The starting design was an antibody Fv against the bacterial toxin HicA, modelled lying across a helix and the loops beside it. All structures and binding outcomes here were computed, and none was measured.

HicA sequence: MKRYKVKEVIKMLEADGWELIATKGDHRQFKHPNKKGKVTVRGQKNEVLNQFLLNSIWKQAGWK

Starting design: VH: EVQLVESGGGLVQPGGSLRLSCAASGFDDDPSAMHWVRQAPGKGLEWVASILPPVSYTSYADSVKGRFTISADTSKNTAYLQMNSLRAEDTAVYYCARQHYGGAGARRSLGYWGQGTLVTVSS VL: DIQMTQSPSSLSASVGDRVTITCRASQSISSYLAWYQQKPGKAPKLLIYSASYLHSGVPSRFSGSRSGTDFTLTISSLQPEDFATYYCQQYYDDLFTFGQGTKVEIK

Predicted complex (target, then binder):
């Protein structure tokens, strides 16, 4: 199963049209202009995300 | 040094199939959405499909939905367009394009384009 | 579906003229609009994204603006190399619709 760094996940979100709207510490919140909800990504940019965090992000982004 | 090169175009009969390839080189390892855009002879640009590898999130124009499939092989930095049940109106130059990533904010405009490959659907 | 209606379909102008091309969206697309230039036999080239942001390397005579659902590409002083067809494209939704194009001919 491929692992992703925080910075890679951010770039996937941006490629799908999610835009950063808030940063508090290492927590980043994203919104999409025509999708409901928010996506929250926590961690430093080079930190590798565990599978539970990736699955949560995938669900929030609508990627499953 | 960045480059997108399409291949796989040609002449095909109606109802036939073709597979187009778009090889990317010189780009960073960053995830980026890839697009196919076509242009019929003497006509304007028409968006066809997009994919966000590696999550394989895809979208299609209604005109090709159910007949065309976009896919990607991230290990080869290559996107594909499988075109089935081809019709005369699918005749076009097919461009691949890659989204432009800027600094702050999200951008989904098409900053990089290949040279195009011609698909002719004719008896 | 979002339709992009571009006008005029063609125009003819002299070097030095101010040229204006418009694109109307059938619904709000915020500022998620790009402009492209295409010269004969070549792939399109990005000029403007986010309605008004000039892409790197594009001459400053090109500018973009938005008023509601109306978008404008302006060439302040037309040059011989600006002979081309221009397209708008919305990227608000996942369908990425183009306008039908505007051909600019230099007299």
């Amino acid at each position: 199963m491929k692992r992703y760094k925080v910075k890679e996940v951010i770039k996937m979100l941006e490629a799908d049209g999610w835009e950063l709207i808030a940063t508090k510490g290492d927590h980043r919140q994203f919104k999409h202009p025509n999708k409901k909800g928010k996506v929250t990504v926590r961690g430093q940019k080079n930190e590798v995300l565990n599978q539970f965090l990736l699955n949560s992000i995938w669900k929030q982004a609508g990627w499953k | 040094e960045v480059q997108l090169v399409e291949s796989g175009g040609g002449l095909v009969q109606p109802g036939g199939s073709l597979r187009l390839s778009c090889a990317a080189s010189g780009f960073d390892d960053d995830p980026s959405a890839m697009h196919w855009v076509r242009q019929a002879p003497g006509k304007g640009l028409e968006w066809v499909a997009s994919i966000l590898p590696p999550v394989s999130y895809t979208s299609y124009a209604d005109s090709v939905k159910g007949r065309f499939t976009i896919s990607a092989d991230t290990s080869k930095n290559t996107a594909y367009l499988q075109m089935n049940s081809l019709r005369a109106e699918d005749t076009a130059v097919y461009y691949c394009a890659r989204q432009h990533y800027g600094g702050a904010g999200a951008r989904r405009s098409l900053g990089y384009w290949g040279q195009g490959t011609l698909v002719t659907v004719s008896s | 579906d979002i339709q992009m209606t571009q006008s005029p379909s063609s125009l003819s102008a002299s070097v030095g003229d101010r040229v204006t091309i418009t694109c109307r969206a059938s619904q709000s697309i915020s500022s998620y609009l790009a402009w492209y230039q295409q010269k004969p036999g070549k792939a399109p080239k990005l000029l403007i994204y986010s309605a008004s942001y000039l892409h790197s390397g594009v001459p400053s005579r090109f500018s973009g603006s938005r008023s509601g659902t109306d978008f404008t590409l302006t060439i302040s002083s037309l040059q011989p190399e600006d002979f081309a067809t221009y397209y708008c494209q919305q990227y608000y939704d996942d369908l990425f619709t183009f306008g039908q194009g505007t051909k600019v001919e230099i007299k």

Numbering is sequential along each chain. Binder residues carry a VH or VL label, and unlabelled residues belong to HicA. The VH loops covered the helical stretch from K11 to D16 and a hydrophobic patch formed by Y4, M12, W58 and W63, with VH D30 making a salt bridge to K11. VL sat against E19, P33 and N34. Each candidate was built on the template, the best design at that point.

## Candidate 1: VH Y101→F, VL Y32→G

VH Y101 rested on K11, while VL Y32 lay against E19 and P33 and hydrogen-bonded to E19. In our computational screen, the pair of edits was predicted to weaken binding. No reliable pose emerged. Losing the VL ring may have left P33 uncovered, but the two effects could not be separated.

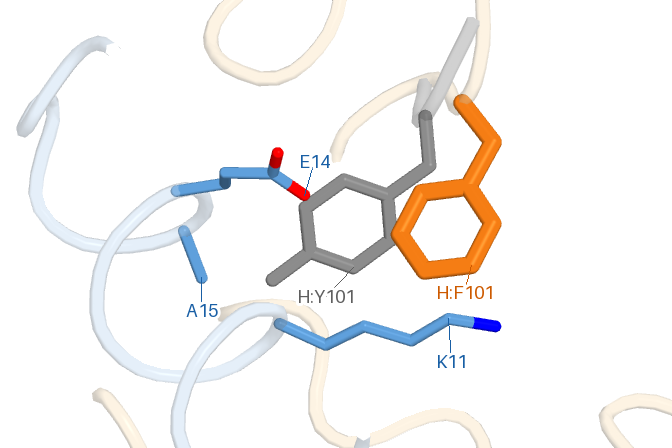
VH Y101→F overlaid on the template's pose near K11, E14 and A15, with the old side chain gray, the new one orange and target residues blue. Each close-up shows one of several predicted models, with close polar atoms joined by dashes; a bond that most other predictions lack is treated as absent in the text.

## Candidate 2: VH V55→R, VL Y32→W

VH V55 touched W58 and W63, and VL Y32 met E19 and P33. What these edits did, in the model, was reduce binding. The binder could not be placed with confidence. A charge on the hydrophobic patch, an oversized VL ring, or both could have been responsible.

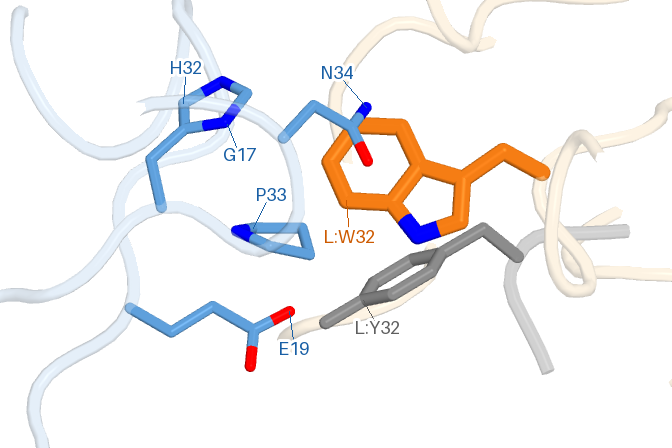
VL Y32→W with G17, E19, H32, P33 and N34.

## Candidate 3: VH Q99→W

VH Q99 hydrogen-bonded to the backbone of A15. Bearing tryptophan there, the binder was predicted to bind less strongly. Its placement was uncertain, but a rigid indole probably could not reproduce glutamine's bond so close to the helix.

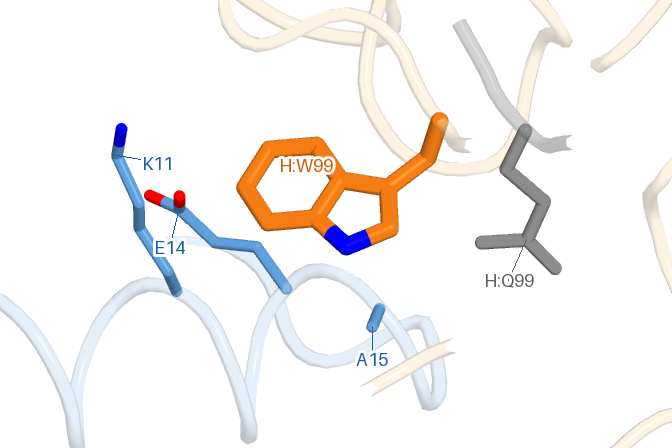
VH Q99→W beside K11, E14 and A15.

## Candidate 4: VL D93→H

VL D93 only grazed N34. With histidine present, the binder's hold was expected to stay about the same, and the edit was not kept. Histidine also just brushed N34, suggesting that this side chain contributed little.

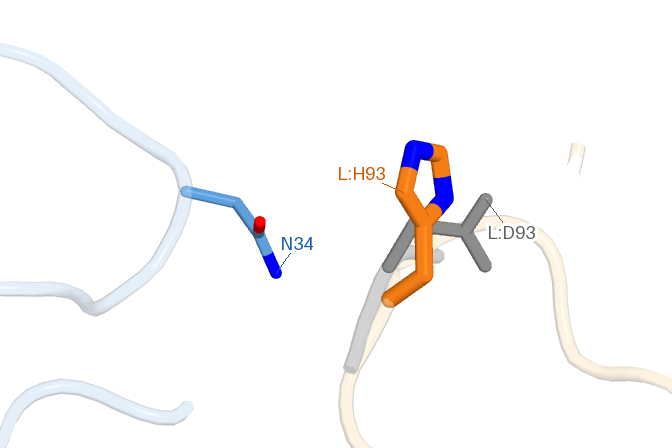
VL D93→H next to N34.

## Candidate 5: VH V55→I, VH R108→S

VH V55 sat on W58 and W63, and VH R108 lay along D16 and G17. The screen predicted weaker binding for the pair and gave no dependable pose. Isoleucine's extra carbon may have crowded the tryptophans, or serine may have been too short to replace arginine's contacts.

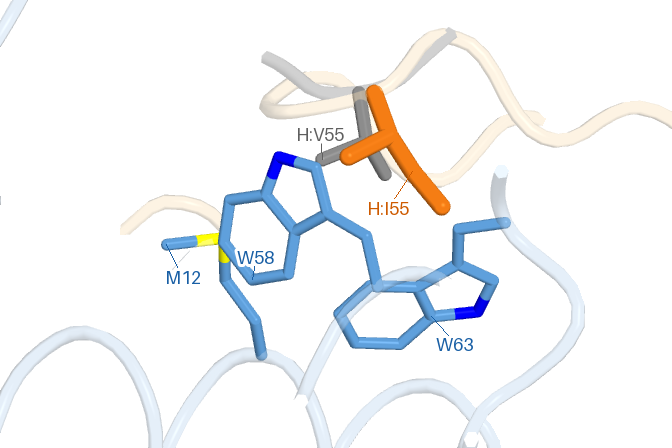
VH V55→I overlaid on the template's pose, with M12, W58 and W63.

## Candidate 6: VH L52→Y, VH Q99→L

VH L52 nestled against M12 and W63, while VH Q99 bonded to the A15 backbone. Together the edits reduced predicted binding, and the new contacts were unresolved. Leucine's side chain cannot hydrogen-bond, and tyrosine adds bulk at the hydrophobic patch, so either was a plausible cause.

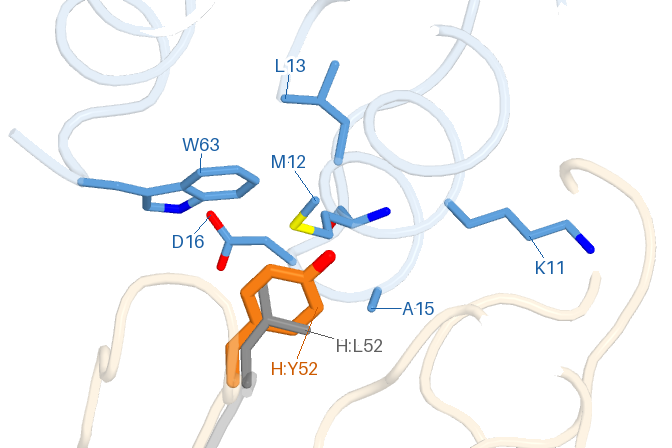
VH L52→Y overlaid on the template's pose, with K11, M12, L13, A15, D16 and W63.

## Candidate 7: VH V55→E, VH Y57→D

VH V55 contacted W58 and W63, and VH Y57 leaned on D16 and W63 while hydrogen-bonding to K35. Bearing both acids, the binder was predicted to bind less strongly. No clear pose was found. Carboxylates would likely cover tryptophans poorly, and D16 may have repelled the new aspartate.

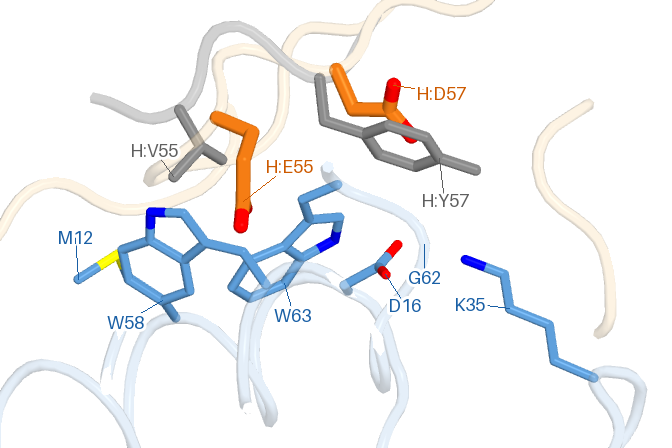
VH V55→E and VH Y57→D overlaid on the template's pose, with M12, D16, K35, W58, G62 and W63.

## Candidate 8: VL D93→S

VL D93 made only glancing contact with N34. With serine present, the computed hold was roughly unchanged, so the starting design remained the template. Serine skimmed N34 too, and VH P31 lost its packing against K11. As with histidine, the result suggested that the charge here was dispensable.

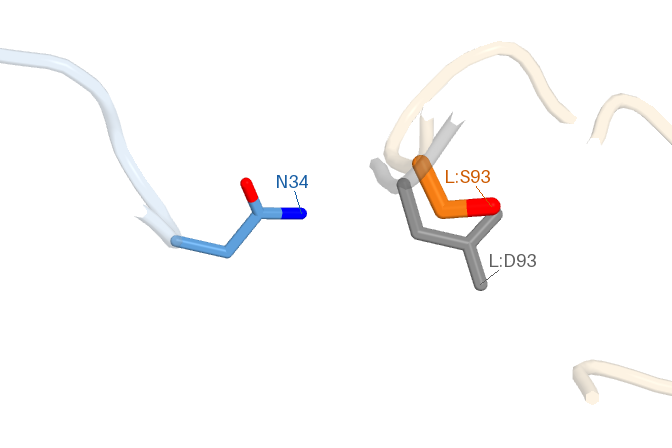
VL D93→S next to N34.

## Candidate 9: VH P53→A, VH Y101→H

VH P53 had no consistent contact with HicA, and VH Y101 rested on K11. In the screen, these edits were predicted to strengthen binding, and both entered the template. Neither new residue touched the target steadily, and VH L52 lost contact with M12. The contacts did not explain the gain, and neither edit could be credited alone.

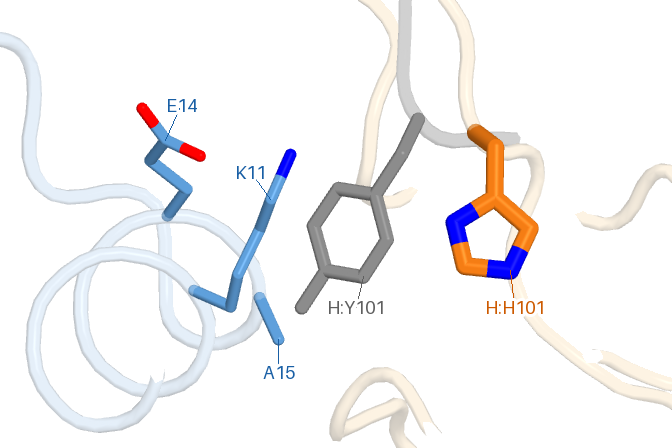
VH Y101→H with K11, E14 and A15.

## Candidate 10: VH A33→Q

VH A33 lightly brushed A15. What glutamine did was boost predicted binding greatly, and it joined the template. It only grazed A15 and D16, but new packing appeared nearby: VH L52 on D16, VH V55 on M12 and VH Q99 on A15. The longer side chain may have acted indirectly, settling its neighbours against the helix.

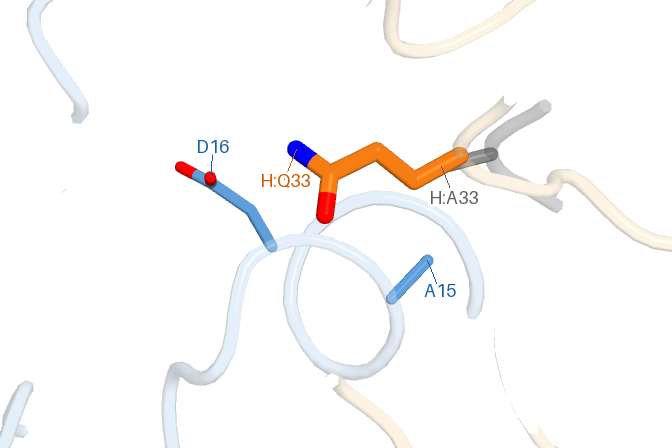
VH A33→Q beside A15 and D16.

## Candidate 11: VL Y32→F

In this template, VL Y32 lay on P33 and no longer bonded to E19. Bearing phenylalanine, the binder had about the same predicted affinity, and the edit was not carried forward. The ring still covered P33, although VH Y57 lost its packing against D16. The hydroxyl appeared unnecessary in this setting.

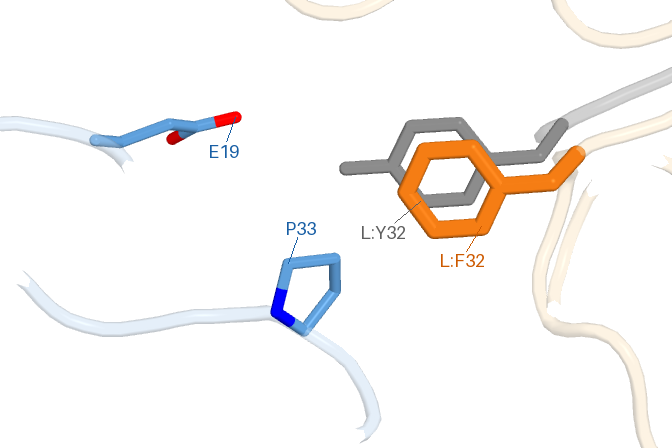
VL Y32→F with E19 and P33.

## Candidate 12: VL Y32→F, VL D94→S

VL Y32 touched P33, while VL D94 formed a salt bridge with K35 despite lying near the like charge of D16. With both edits present, the modelled hold loosened. Phenylalanine stayed on P33, but serine made no lasting contact, VH L52 came off D16, and VH V55 came off M12. Since the ring edit alone had been neutral, the loss pointed to VL D94→S. The salt bridge probably outweighed the nearby repulsion.

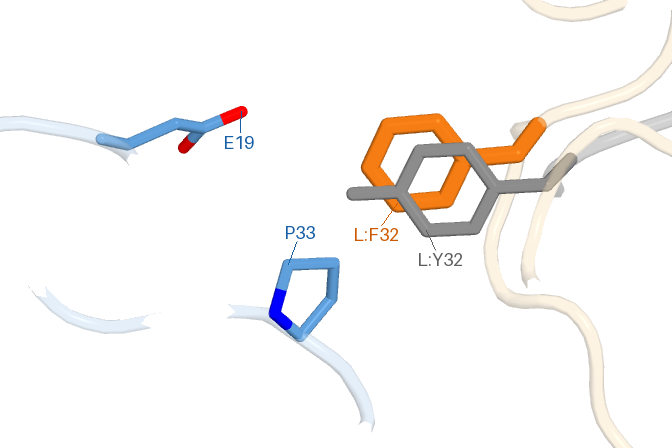
VL Y32→F in this candidate, with E19 and P33.

## Candidate 13: VH L52→N

VH L52 was in contact with D16 and W63. The screen predicted that asparagine would weaken binding sharply, and no trustworthy pose remained. Asparagine is close to leucine in size, so its polarity next to W63 was the likely problem.

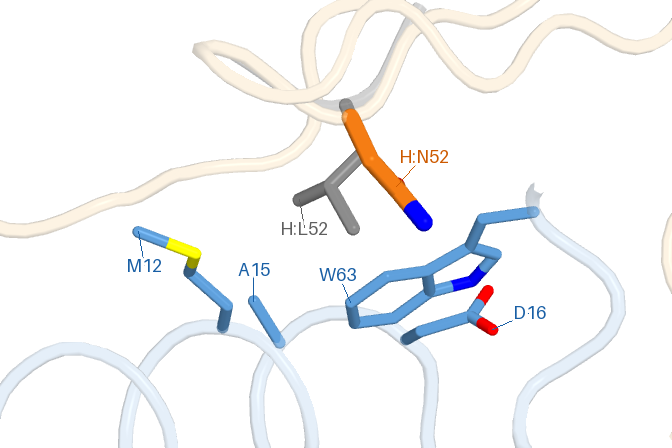
VH L52→N among M12, A15, D16 and W63.

## Candidate 14: VH L52→F

The same leucine, resting against D16 and W63, became an aromatic residue. What this did was greatly reduce predicted binding. The ring reached M12, A15 and W63, but VH P54 lost Y4, VH V55 lost M12 and VH Y57 lost D16. Its bulk seemed to displace its neighbours, which would also fit the earlier candidate with tyrosine here.

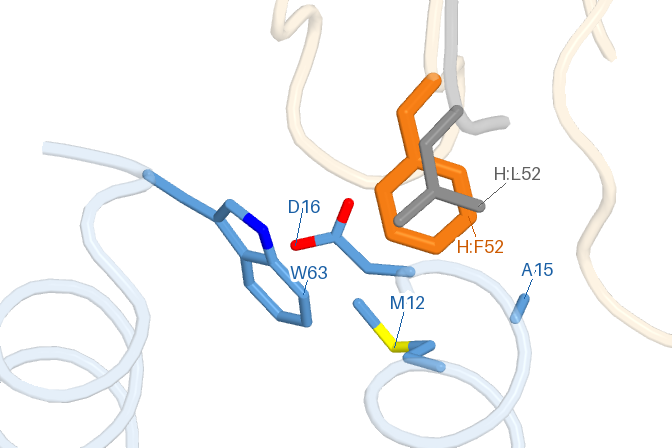
VH L52→F among M12, A15, D16 and W63.

## Candidate 15: VH P31→G, VH P54→T

VH P31 sat against K11 and M12, and VH P54 against Y4 and M12. Bearing both edits, the binder was predicted to bind far less strongly. Its position could not be established. Replacing the prolines probably cost both nonpolar contact and loop rigidity, though each edit's share was unknown.

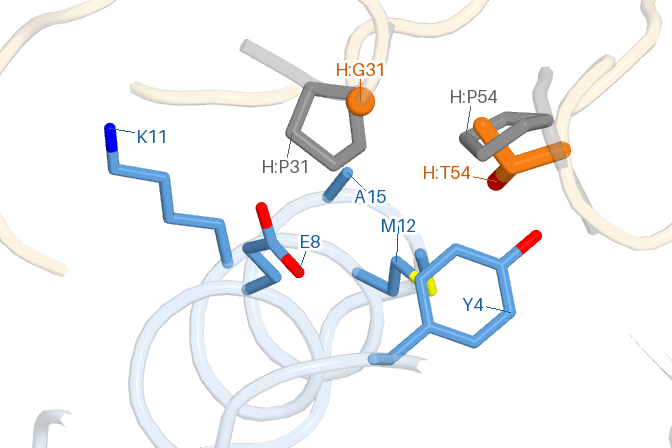
VH P31→G and VH P54→T with Y4, E8, K11, M12 and A15.

## Candidate 16: VH Q99→V, VL Y92→K

VH Q99 touched A15 and bonded to its backbone, while VL Y92 lay against N34 and bonded to it through its own backbone. With these edits present, the hold was expected to loosen greatly. Valine had no stable contact, and lysine lay along P33 and N34. Elsewhere VH L52 met A15, VH R108 met G17, and VH R107 gained a salt bridge to E14. Losing the glutamine's bond may have outweighed these gains, consistent with the other replacements of VH Q99, but the lysine could also have contributed.

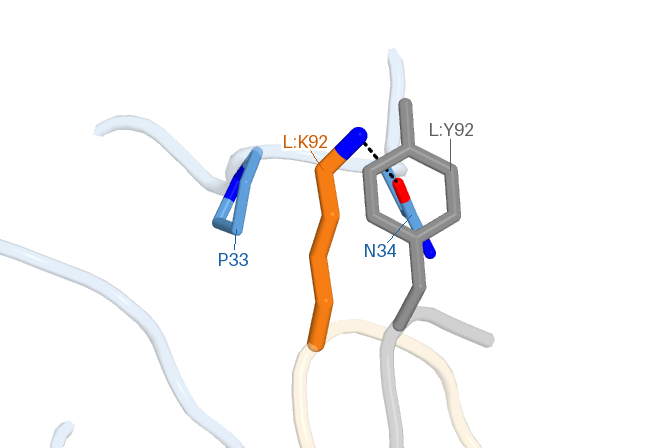
VL Y92→K beside P33 and N34.

## Candidate 17: VH P54→F

VH P54 rested on Y4 and M12. In the screen, phenylalanine was predicted to weaken binding severely. It kept both partners, while VH V55 lost M12 and VH R107 gained a salt bridge to E14. These shifts hardly explained so large a drop, though proline may have been maintaining the loop's shape.

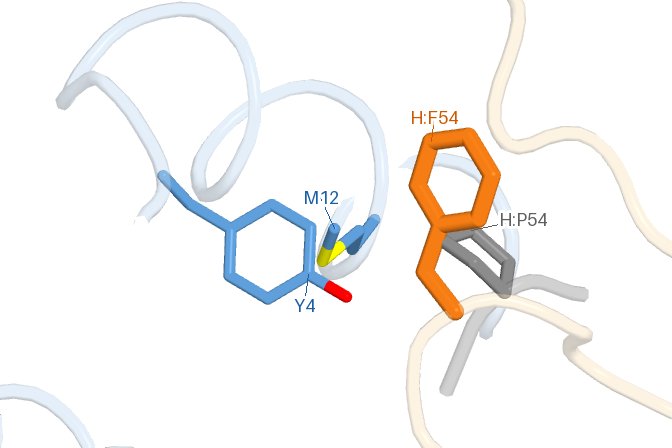
VH P54→F with Y4 and M12.

## The final design

The best design was candidate 10, carrying VH A33→Q, VH P53→A and VH Y101→H. It was predicted to bind far better than the start, and its interface was modelled with moderate confidence.

Final design: VH: EVQLVESGGGLVQPGGSLRLSCAASGFDDDPSQMHWVRQAPGKGLEWVASILAPVSYTSYADSVKGRFTISADTSKNTAYLQMNSLRAEDTAVYYCARQHHGGAGARRSLGYWGQGTLVTVSS VL: DIQMTQSPSSLSASVGDRVTITCRASQSISSYLAWYQQKPGKAPKLLIYSASYLHSGVPSRFSGSRSGTDFTLTISSLQPEDFATYYCQQYYDDLFTFGQGTKVEIK

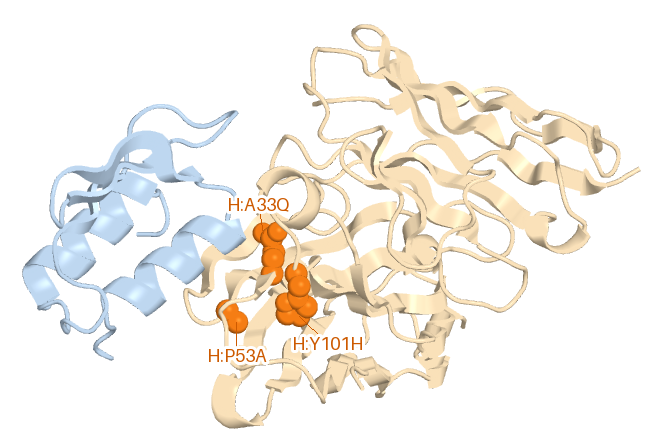
The whole final complex, with HicA pale blue, the binder pale orange and side chains that differ from the start as orange spheres.

## What HicA wants from a binder

The predictions favored compact, nonpolar side chains on the hydrophobic patch. The clearest cases were VH L52, where both a polar and a larger residue failed, and VH P54, which did not tolerate phenylalanine. VH P31, VH V55 and the aromatic VH Y57 completed this surface, though they were only changed in paired edits.

Along the helix, the predictions favored VH Q99 for its bond to the A15 backbone, VH Q33 beside A15 and D16, and the combination of VH A53 and VH H101 despite its lack of steady contact. VH D30 paired with K11 and VH R107 bonded to the E14 backbone, but neither was varied. On VL, they favored tyrosine or phenylalanine at position 32 over P33 and an acid at position 94 for K35. VL Y92 held N34, while VL position 93 tolerated both histidine and serine.

The changes to avoid, on these predictions, were added bulk, polarity or charge on the hydrophobic patch, replacement of the contacting prolines, and loss of the bond to A15 or the salt bridge to K35.